The starting design was a 63-residue minibinder with no settled position on its target, NAD synthetase from Acetobacteraceae, so none of its contacts could be assigned reliably. All structures and binding outcomes described here were predicted by computation, not measured.

Target sequence: MDTWILPLGITEQDVLKYQGFTYLITNLITGKKYIGKKVTHFTRKKKVKGKVKRIKYESDWRTYTGSCAELNDDIQTFGASNFRKEILKLHTSKSAMNYHEIEIQIKNNVLRATDSAGNYEFYNRNILRRYFRNNIGK

Starting binder sequence: MVAKVFKFPNYIIAIRRIGDEIIAFVLRASTKKVIELLRIPEKLGSDSESREAARRIVEELEQ

Structure prediction before any mutation:
Amino acid sequence: MDTWILPLGITEQDVLKYQGFTYLITNLITGKKYIGKKVTHFTRKKKVKGKVKRIKYESDWRTYTGSCAELNDDIQTFGASNFRKEILKLHTSKSAMNYHEIEIQIKNNVLRATDSAGNYEFYNRNILRRYFRNNIGK
Amino acid sequence: MVAKVFKFPNYIIAIRRIGDEIIAFVLRASTKKVIELLRIPEKLGSDSESREAARRIVEELEQ
Repeated sequence: MDTWILPLGITEQDVLKYQGFTYLITNLITGKKYIGKKVTHFTRKKKVKGKVKRIKYESDWRTYTGSCAELNDDIQTFGASNFRKEILKLHTSKSAMNYHEIEIQIKNNVLRATDSAGNYEFYNRNILRRYFRNNIGK
Repeated sequence: MVAKVFKFPNYIIAIRRIGDEIIAFVLRASTKKVIELLRIPEKLGSDSESREAARRIVEELEQ
């Protein structure tokens, strides 16, 4: 499945009214998961009549599959139809989105959670691009 | 529990524990579609046992 599962009563057009969302991607074959966030719009600077203007445009959120190399490798291996992409919460501010991502990443112990065979349950390799799985131990 | 994954020319076999059962997901490599879910009655205590179970599944499919 290539499309996002949206919160109850929310259309794709409604998503554009928000600053971004926190999400969960699940490999339905292996059970492995990824927790992330995605903004709904990008901003770039453009010079118009000698002045710098900020131009806002829709992001790639509709087709986005996360920035994790291992997750994207598995999407190629298993096919996108075997992944579930869920928007967990829509946020009216980037601060709220950032806080919620940290909260659910920590609550799920994404850097350390392993099964009984020692396999990681999450694709996540860092939190905040600061706390790296390889550096914090099990 | 995260599955152990075994790739064969025509199939991908993912074996994982779901509840009290060990389930093999059988995918056709060309379409990436799950074509079967098989209960494995044996305990699979090692990677080599899991690989052998996957191999037997593929042999049966290719008859």

Each trial was made from, and compared with, the best design so far, called the incumbent. The first changed binder Arg16 to Asn, shortening and neutralizing a side chain on the second strand. The variant ranked worse and was dropped. Its placement was also uncertain, so no contact explained the difference.

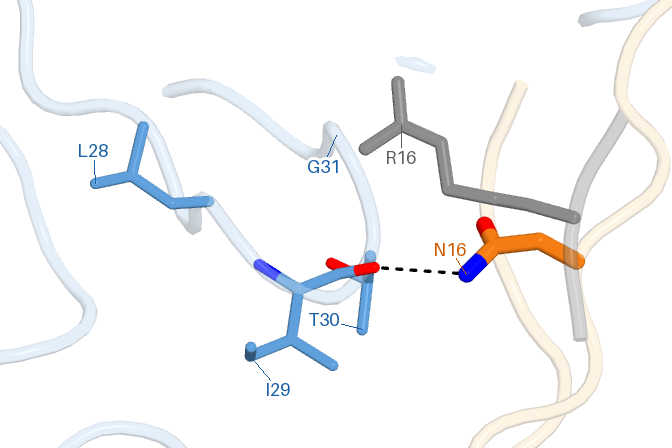
Arg16 to Asn near target Leu28, Ile29 and Thr30, with the old side chain gray, the new one orange and target residues blue. Only one of the repeated predictions is pictured each time, with dashes for its possible hydrogen bonds; a bond that most other predictions lack is treated as absent in the text.

Trial 2 changed Met1 to Ser in the binder's N-terminal loop, which had no defined partner. The predicted effect was positive, and the variant became the incumbent. The binder now took up a definite position, with Ser1 against target Asp115. A small polar residue may have suited that acidic neighbor better than methionine did.

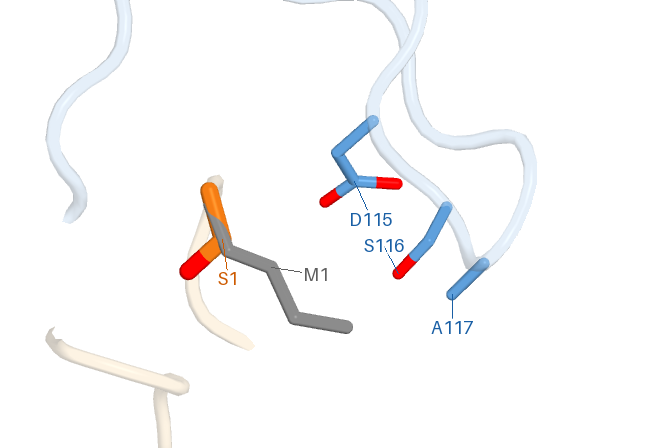
Met1 to Ser beside target Asp115, Ser116 and Ala117.

Trial 3 changed binder Val2 to Thr. The valine lay against target Lys32 and Glu121, and its backbone hydrogen-bonded to target Asp115. The mutation was computed to be unfavorable, and the binder's placement became uncertain again. Because threonine has nearly the shape of valine, the likely cause was a hydroxyl where nonpolar surface was preferred.

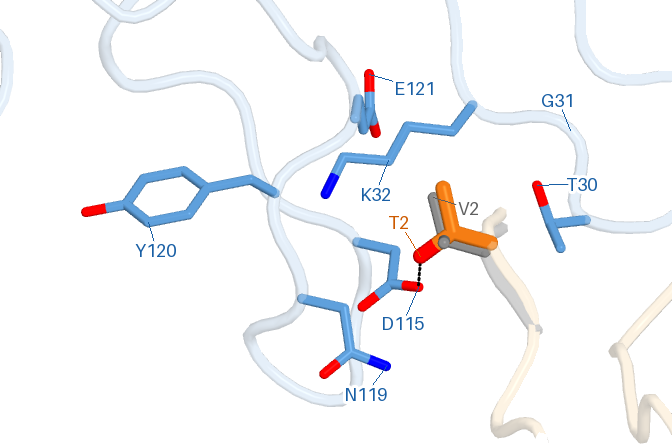
Val2 to Thr among target Lys32, Asp115 and Glu121.

Trial 4 changed Phe25 to Ile on the binder's third strand, where the ring rested on target Ile29. The variant ranked better and was carried forward. Isoleucine kept that contact, while binder Ile12 gained packing with target Phe78, and binder Lys32 with target Thr77. The less bulky side chain may have let the sheet settle closer.

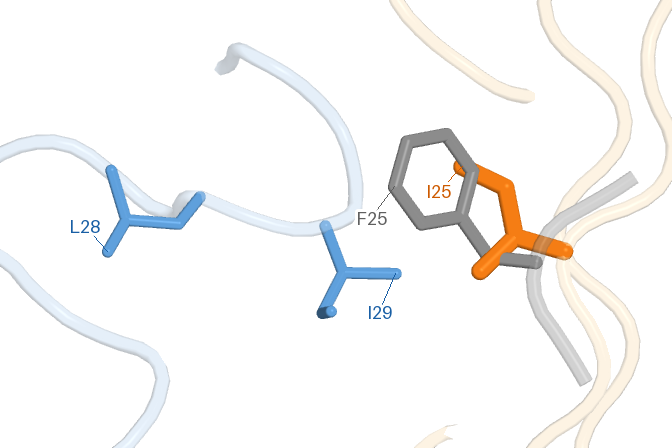
Phe25 to Ile beside target Leu28 and Ile29.

Trial 5 changed binder Ala14 to Trp, at a second-strand position that only grazed target Ile29. The predicted effect was strongly negative. No reliable binding arrangement remained, probably because an indole ring could not fit where a methyl group had sat.

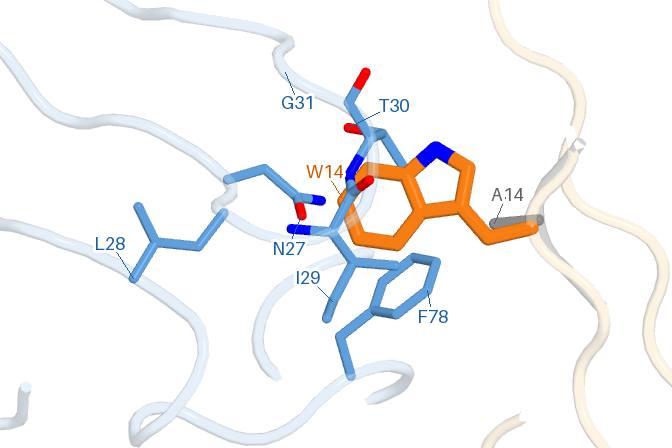
Ala14 to Trp, overlaid on the incumbent's pose, near target Ile29, Thr30 and Phe78.

Trial 6 combined three binder mutations: Ala3 to Thr, Ile25 to Tyr and Leu27 to Ile. Ala3, in the terminal loop, packed against target Thr30 and shared a backbone-to-backbone hydrogen bond with it. The two third-strand residues touched target Ile29, and Leu27 also reached target Phe78. The combination ranked far worse and could not be placed with confidence. Added bulk or branching may have spoiled the fit, but no single mutation could be blamed.

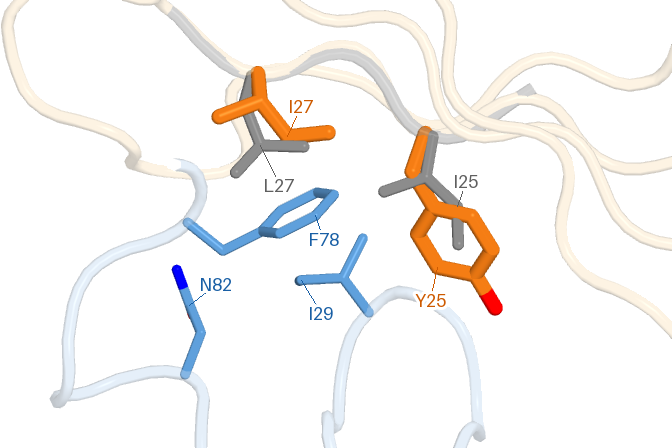
Leu27 to Ile and Ile25 to Tyr, overlaid on the incumbent's pose, near target Ile29, Phe78 and Asn82.

Trial 7 changed binder Ile25 to Val, removing one carbon from the side chain facing target Ile29. This was predicted to destabilize the complex. Valine still reached the same partner, though perhaps less snugly. Together with the phenylalanine result, this suggested a site best filled by a hydrophobic residue of intermediate size.

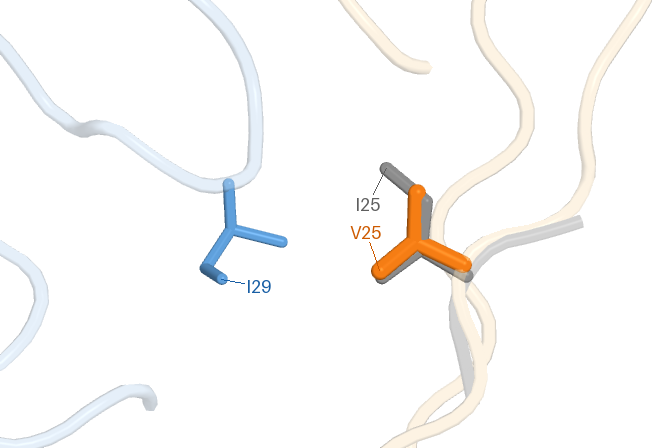
Ile25 to Val opposite target Ile29.

Trial 8 changed binder Val2 to Ile. In the incumbent, valine touched target Lys32 and Glu121, with backbone hydrogen bonds to target Asp115 and Asn119. The mutation was computed to be favorable and was kept. Isoleucine added packing against target Gly31 and Asn119, although the latter lost its hydrogen bonds to this backbone and to binder Lys4. The broader packing apparently outweighed those losses.

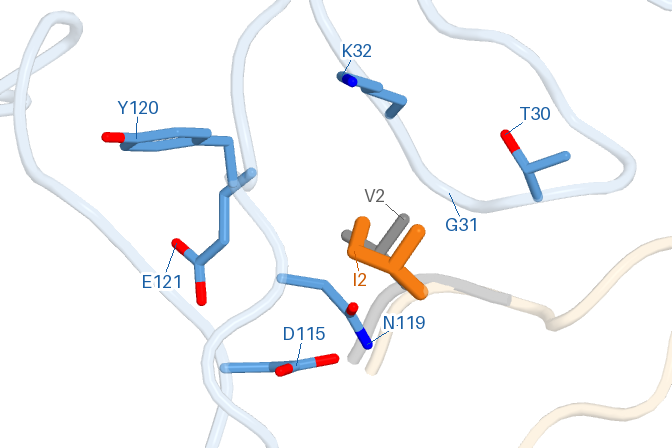
Val2 to Ile among target Gly31, Lys32, Asp115, Asn119 and Glu121.

Trial 9 changed Glu49 to Asp in the binder's helix, at a position with no lasting target contact. The predicted effect was neutral, and the incumbent stayed. The shorter acid kept the charge and likewise found no partner.

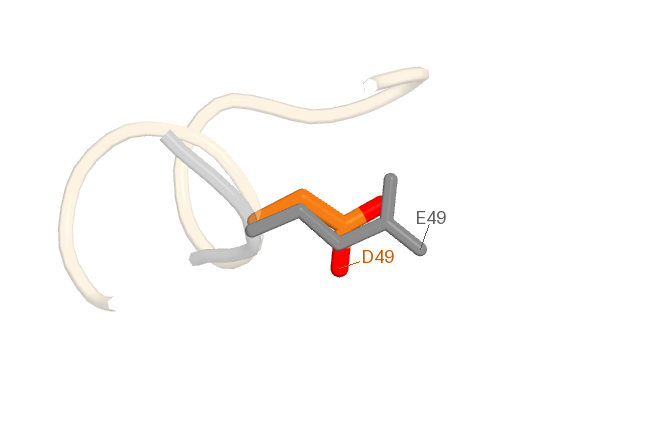
Glu49 to Asp, with no target residue close enough to draw.

Trial 10 combined Ala29 to Lys, Lys43 to Pro and Gly45 to Arg, all in binder loops and none in steady contact with the target. The set was predicted to stabilize the complex, and all three were retained. The new residues also stayed off the interface, while binder Leu27 now rested on target Phe78 and left target Ile29. Stiffer loops or altered charge might have helped, but the contacts gave no clear explanation and the mutations were not tested separately.

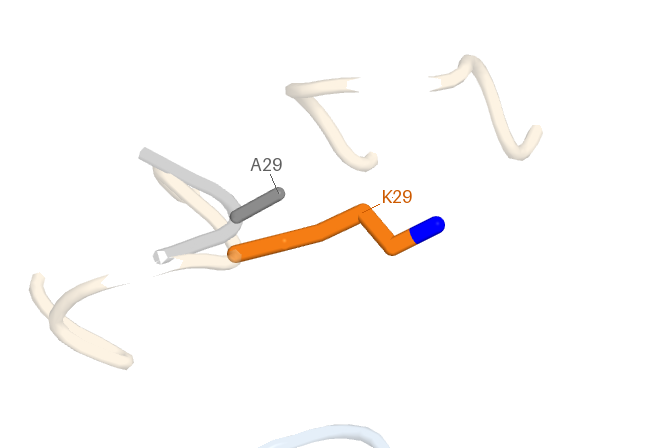
Ala29 to Lys, with no target residue near enough to show.

Trial 11 tried binder Glu49 to Asp on the new incumbent, where the glutamate still lacked a target partner. It ranked about the same and was not adopted. Aspartate again made no steady contact, consistent with a position outside the interface.

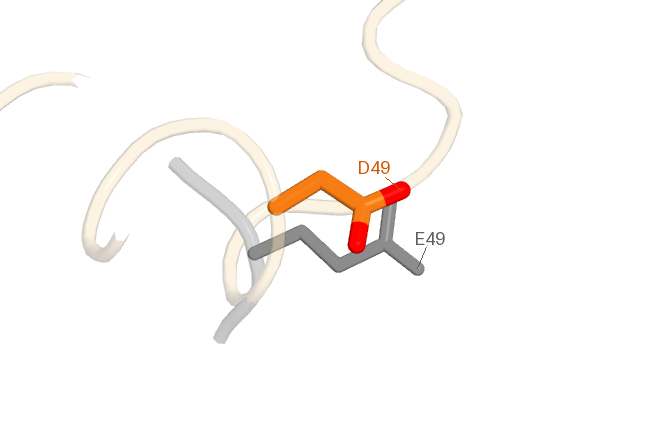
Glu49 to Asp, again without a target residue in drawing range.

Trial 12 changed binder Arg17 to Glu, reversing a second-strand charge that did not engage the target. The computed effect was negligible, and arginine stayed. Glutamate did not engage it either, which probably explained the indifference.

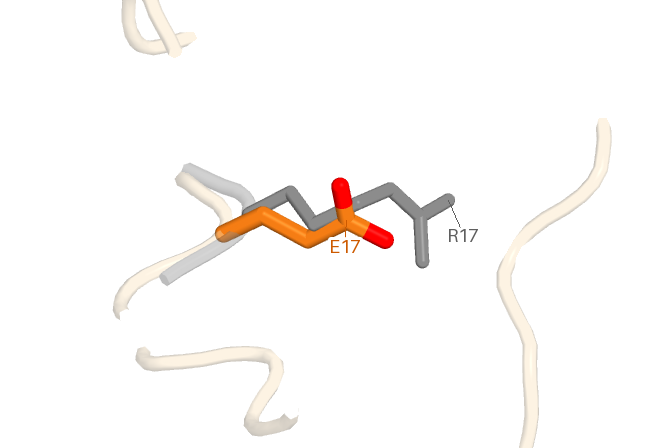
Arg17 to Glu, with no target residue nearby to draw.

Trial 13 changed Lys33 to Glu on the binder's fourth strand, another site without a persistent target contact. The ranking was essentially unchanged, and the incumbent stood. The acid gained no partner, so charge here seemed to matter little.

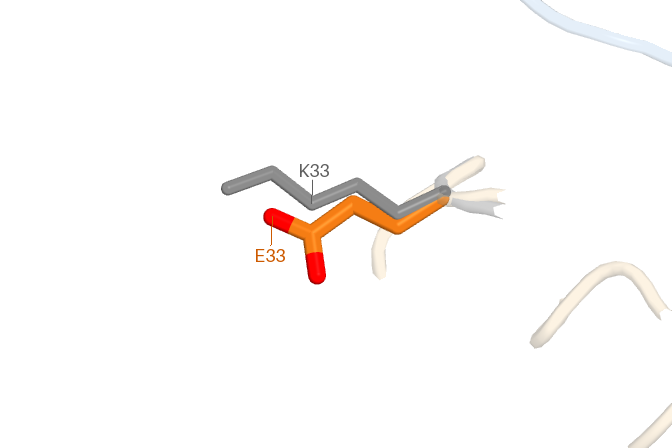
Lys33 to Glu, with the target too distant to appear.

Trial 14 changed binder Ile2 to Met. The isoleucine now nestled among target Gly31, Lys32, Asp115, Asn119 and Glu121, with its backbone hydrogen-bonded to Asp115. The predicted effect was negative. Methionine kept all these contacts, so they did not explain the result. Its more flexible chain may have cost more to hold in place.

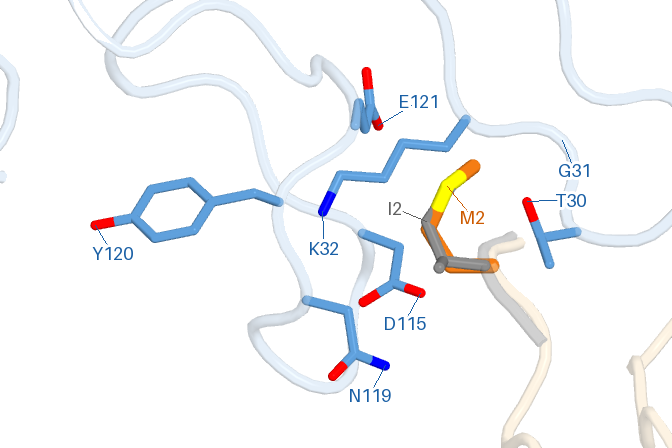
Ile2 to Met among target Gly31, Lys32, Asp115, Asn119 and Glu121.

Trial 15 changed binder Ile2 to Pro, starting from the same contacts. This was computed to be highly unfavorable. Proline touched only target Asp115 and Glu121, and the backbone hydrogen bond disappeared, a loss not offset by binder Ile12 meeting target Phe78. Proline has no amide hydrogen to donate and restricts the backbone, so it probably undermined both bonding and packing.

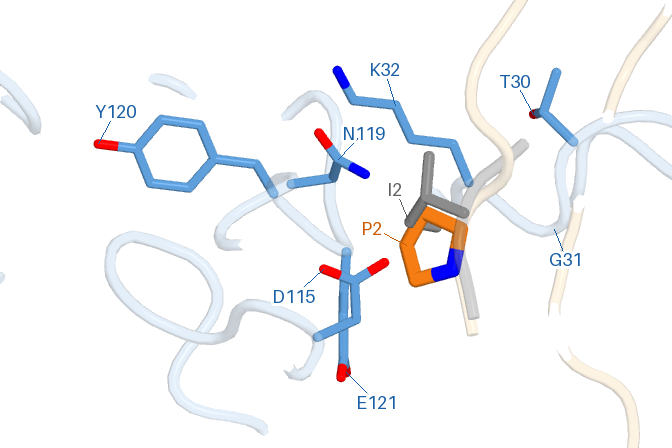
Ile2 to Pro near target Lys32, Asp115 and Glu121.

Trial 16 changed binder Arg16 to Phe. The arginine hydrogen-bonded to the backbone of target Leu28 and lay along target Thr30. The variant ranked far worse. Phenylalanine held no steady contact, although binder Ile12 again met target Phe78. A long hydrogen-bond donor seemed to be needed here, which would also fit the earlier result with the shorter asparagine.

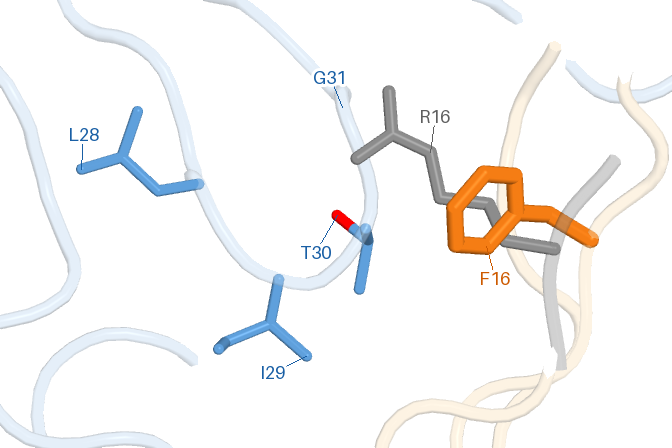
Arg16 to Phe beside target Leu28, Ile29 and Thr30.

Trial 17 changed binder Leu27 to Gln, where leucine leaned on target Phe78. The mutation was predicted to destabilize the complex. Glutamine kept that contact and even added a hydrogen bond to the Phe78 backbone. The bond probably did not repay the cost of stripping water from an amide and giving up leucine's hydrophobic surface.

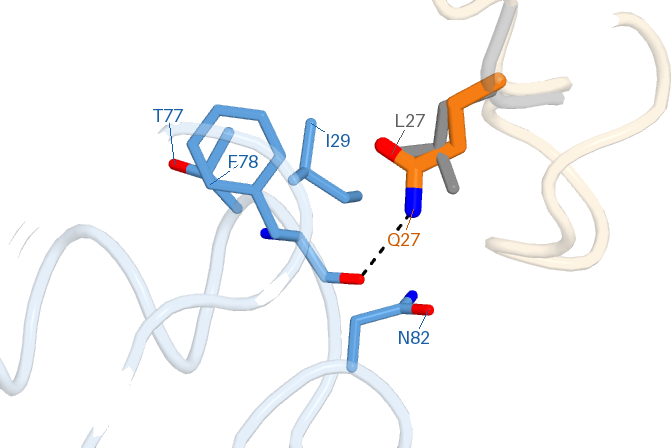
Leu27 to Gln near target Ile29, Thr77, Phe78 and Asn82.

Trial 18 combined binder Arg16 to Asp, Leu27 to Phe and Val34 to Phe. Arg16 engaged target Leu28 and Thr30, Leu27 touched target Phe78, and Val34, on the fourth strand, brushed target Ile29 and Asn82. The predicted effect was strongly negative, and the binder lost its defined position. Aspartate cannot replace arginine as a donor, and the two rings may have crowded the interface, but their separate effects remained unknown.

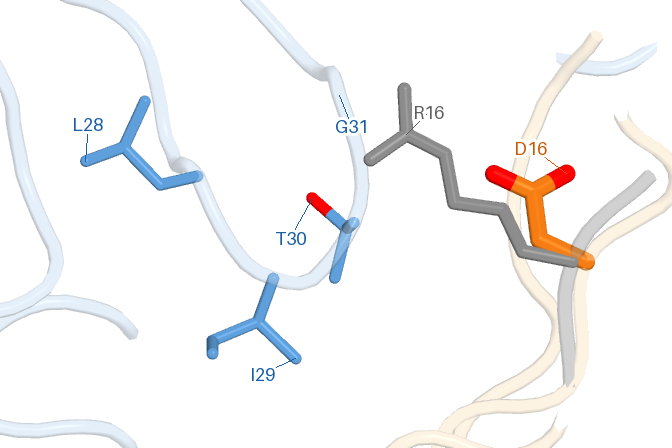
Arg16 to Asp, overlaid on the incumbent's pose, near target Leu28, Ile29 and Thr30.

Trial 19 changed binder Lys32 to Gly on the fourth strand. The lysine hydrogen-bonded to the backbones of target Gln76 and Thr77, lay across target Phe78 and Gly79, and bonded through its own backbone to target Asn82. The mutation was computed to be very unfavorable. Of those contacts only the Asn82 bond survived, while binder Ile12 picked up target Thr77. The lysine had probably capped the end of a target helix, where exposed carbonyls welcome a positive charge, and glycine may also have loosened the strand.

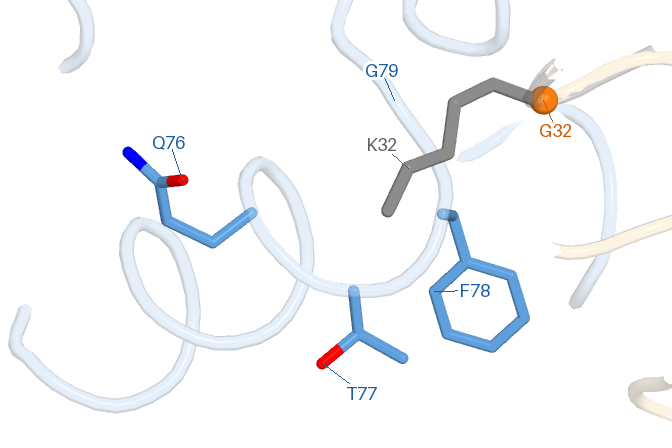
Lys32 to Gly beside target Gln76, Thr77, Phe78 and Gly79.

The best design was therefore the incumbent from trial 10, carrying Met1 to Ser, Val2 to Ile, Phe25 to Ile, Ala29 to Lys, Lys43 to Pro and Gly45 to Arg. It ranked far better than the start, and its interface was predicted with confidence.

Final binder sequence: SIAKVFKFPNYIIAIRRIGDEIIAIVLRKSTKKVIELLRIPEPLRSDSESREAARRIVEELEQ

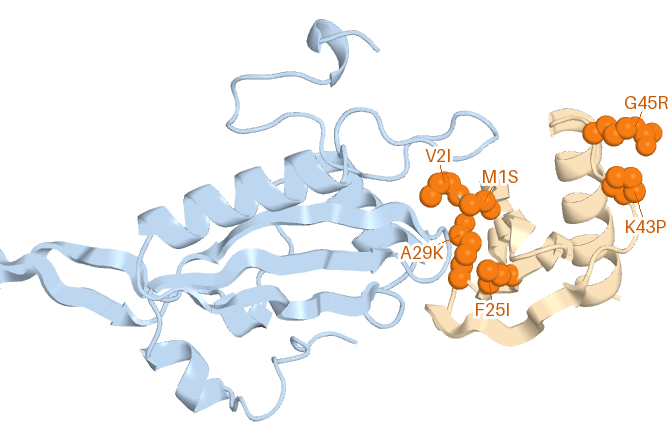
The whole final complex, with the target pale blue, the binder pale orange and side chains that differ from the start as orange spheres.

The predictions favored a binder that combined closely fitted hydrophobic residues with hydrogen bonds to the target's backbone. At binder position 2, isoleucine did best of the residues tried, offering a branched nonpolar side chain and a backbone free to bond with target Asp115, while neighboring Ala3 paired with target Thr30. On the binder's sheet, medium-sized aliphatic residues were preferred, with Ile25 on target Ile29, and Leu27 joining Val5 on target Phe78. Two long, positively charged donors, binder Arg16 and Lys32, reached the target backbone at Leu28 and at Gln76 and Thr77, respectively.

The predictions disfavored removing either donor, placing a large ring at binder position 14, making position 2 or 27 polar, putting methionine or proline at position 2, and making position 25 larger or smaller than isoleucine. Single changes at binder positions 17, 33 and 49, which lay off the interface, made little computed difference.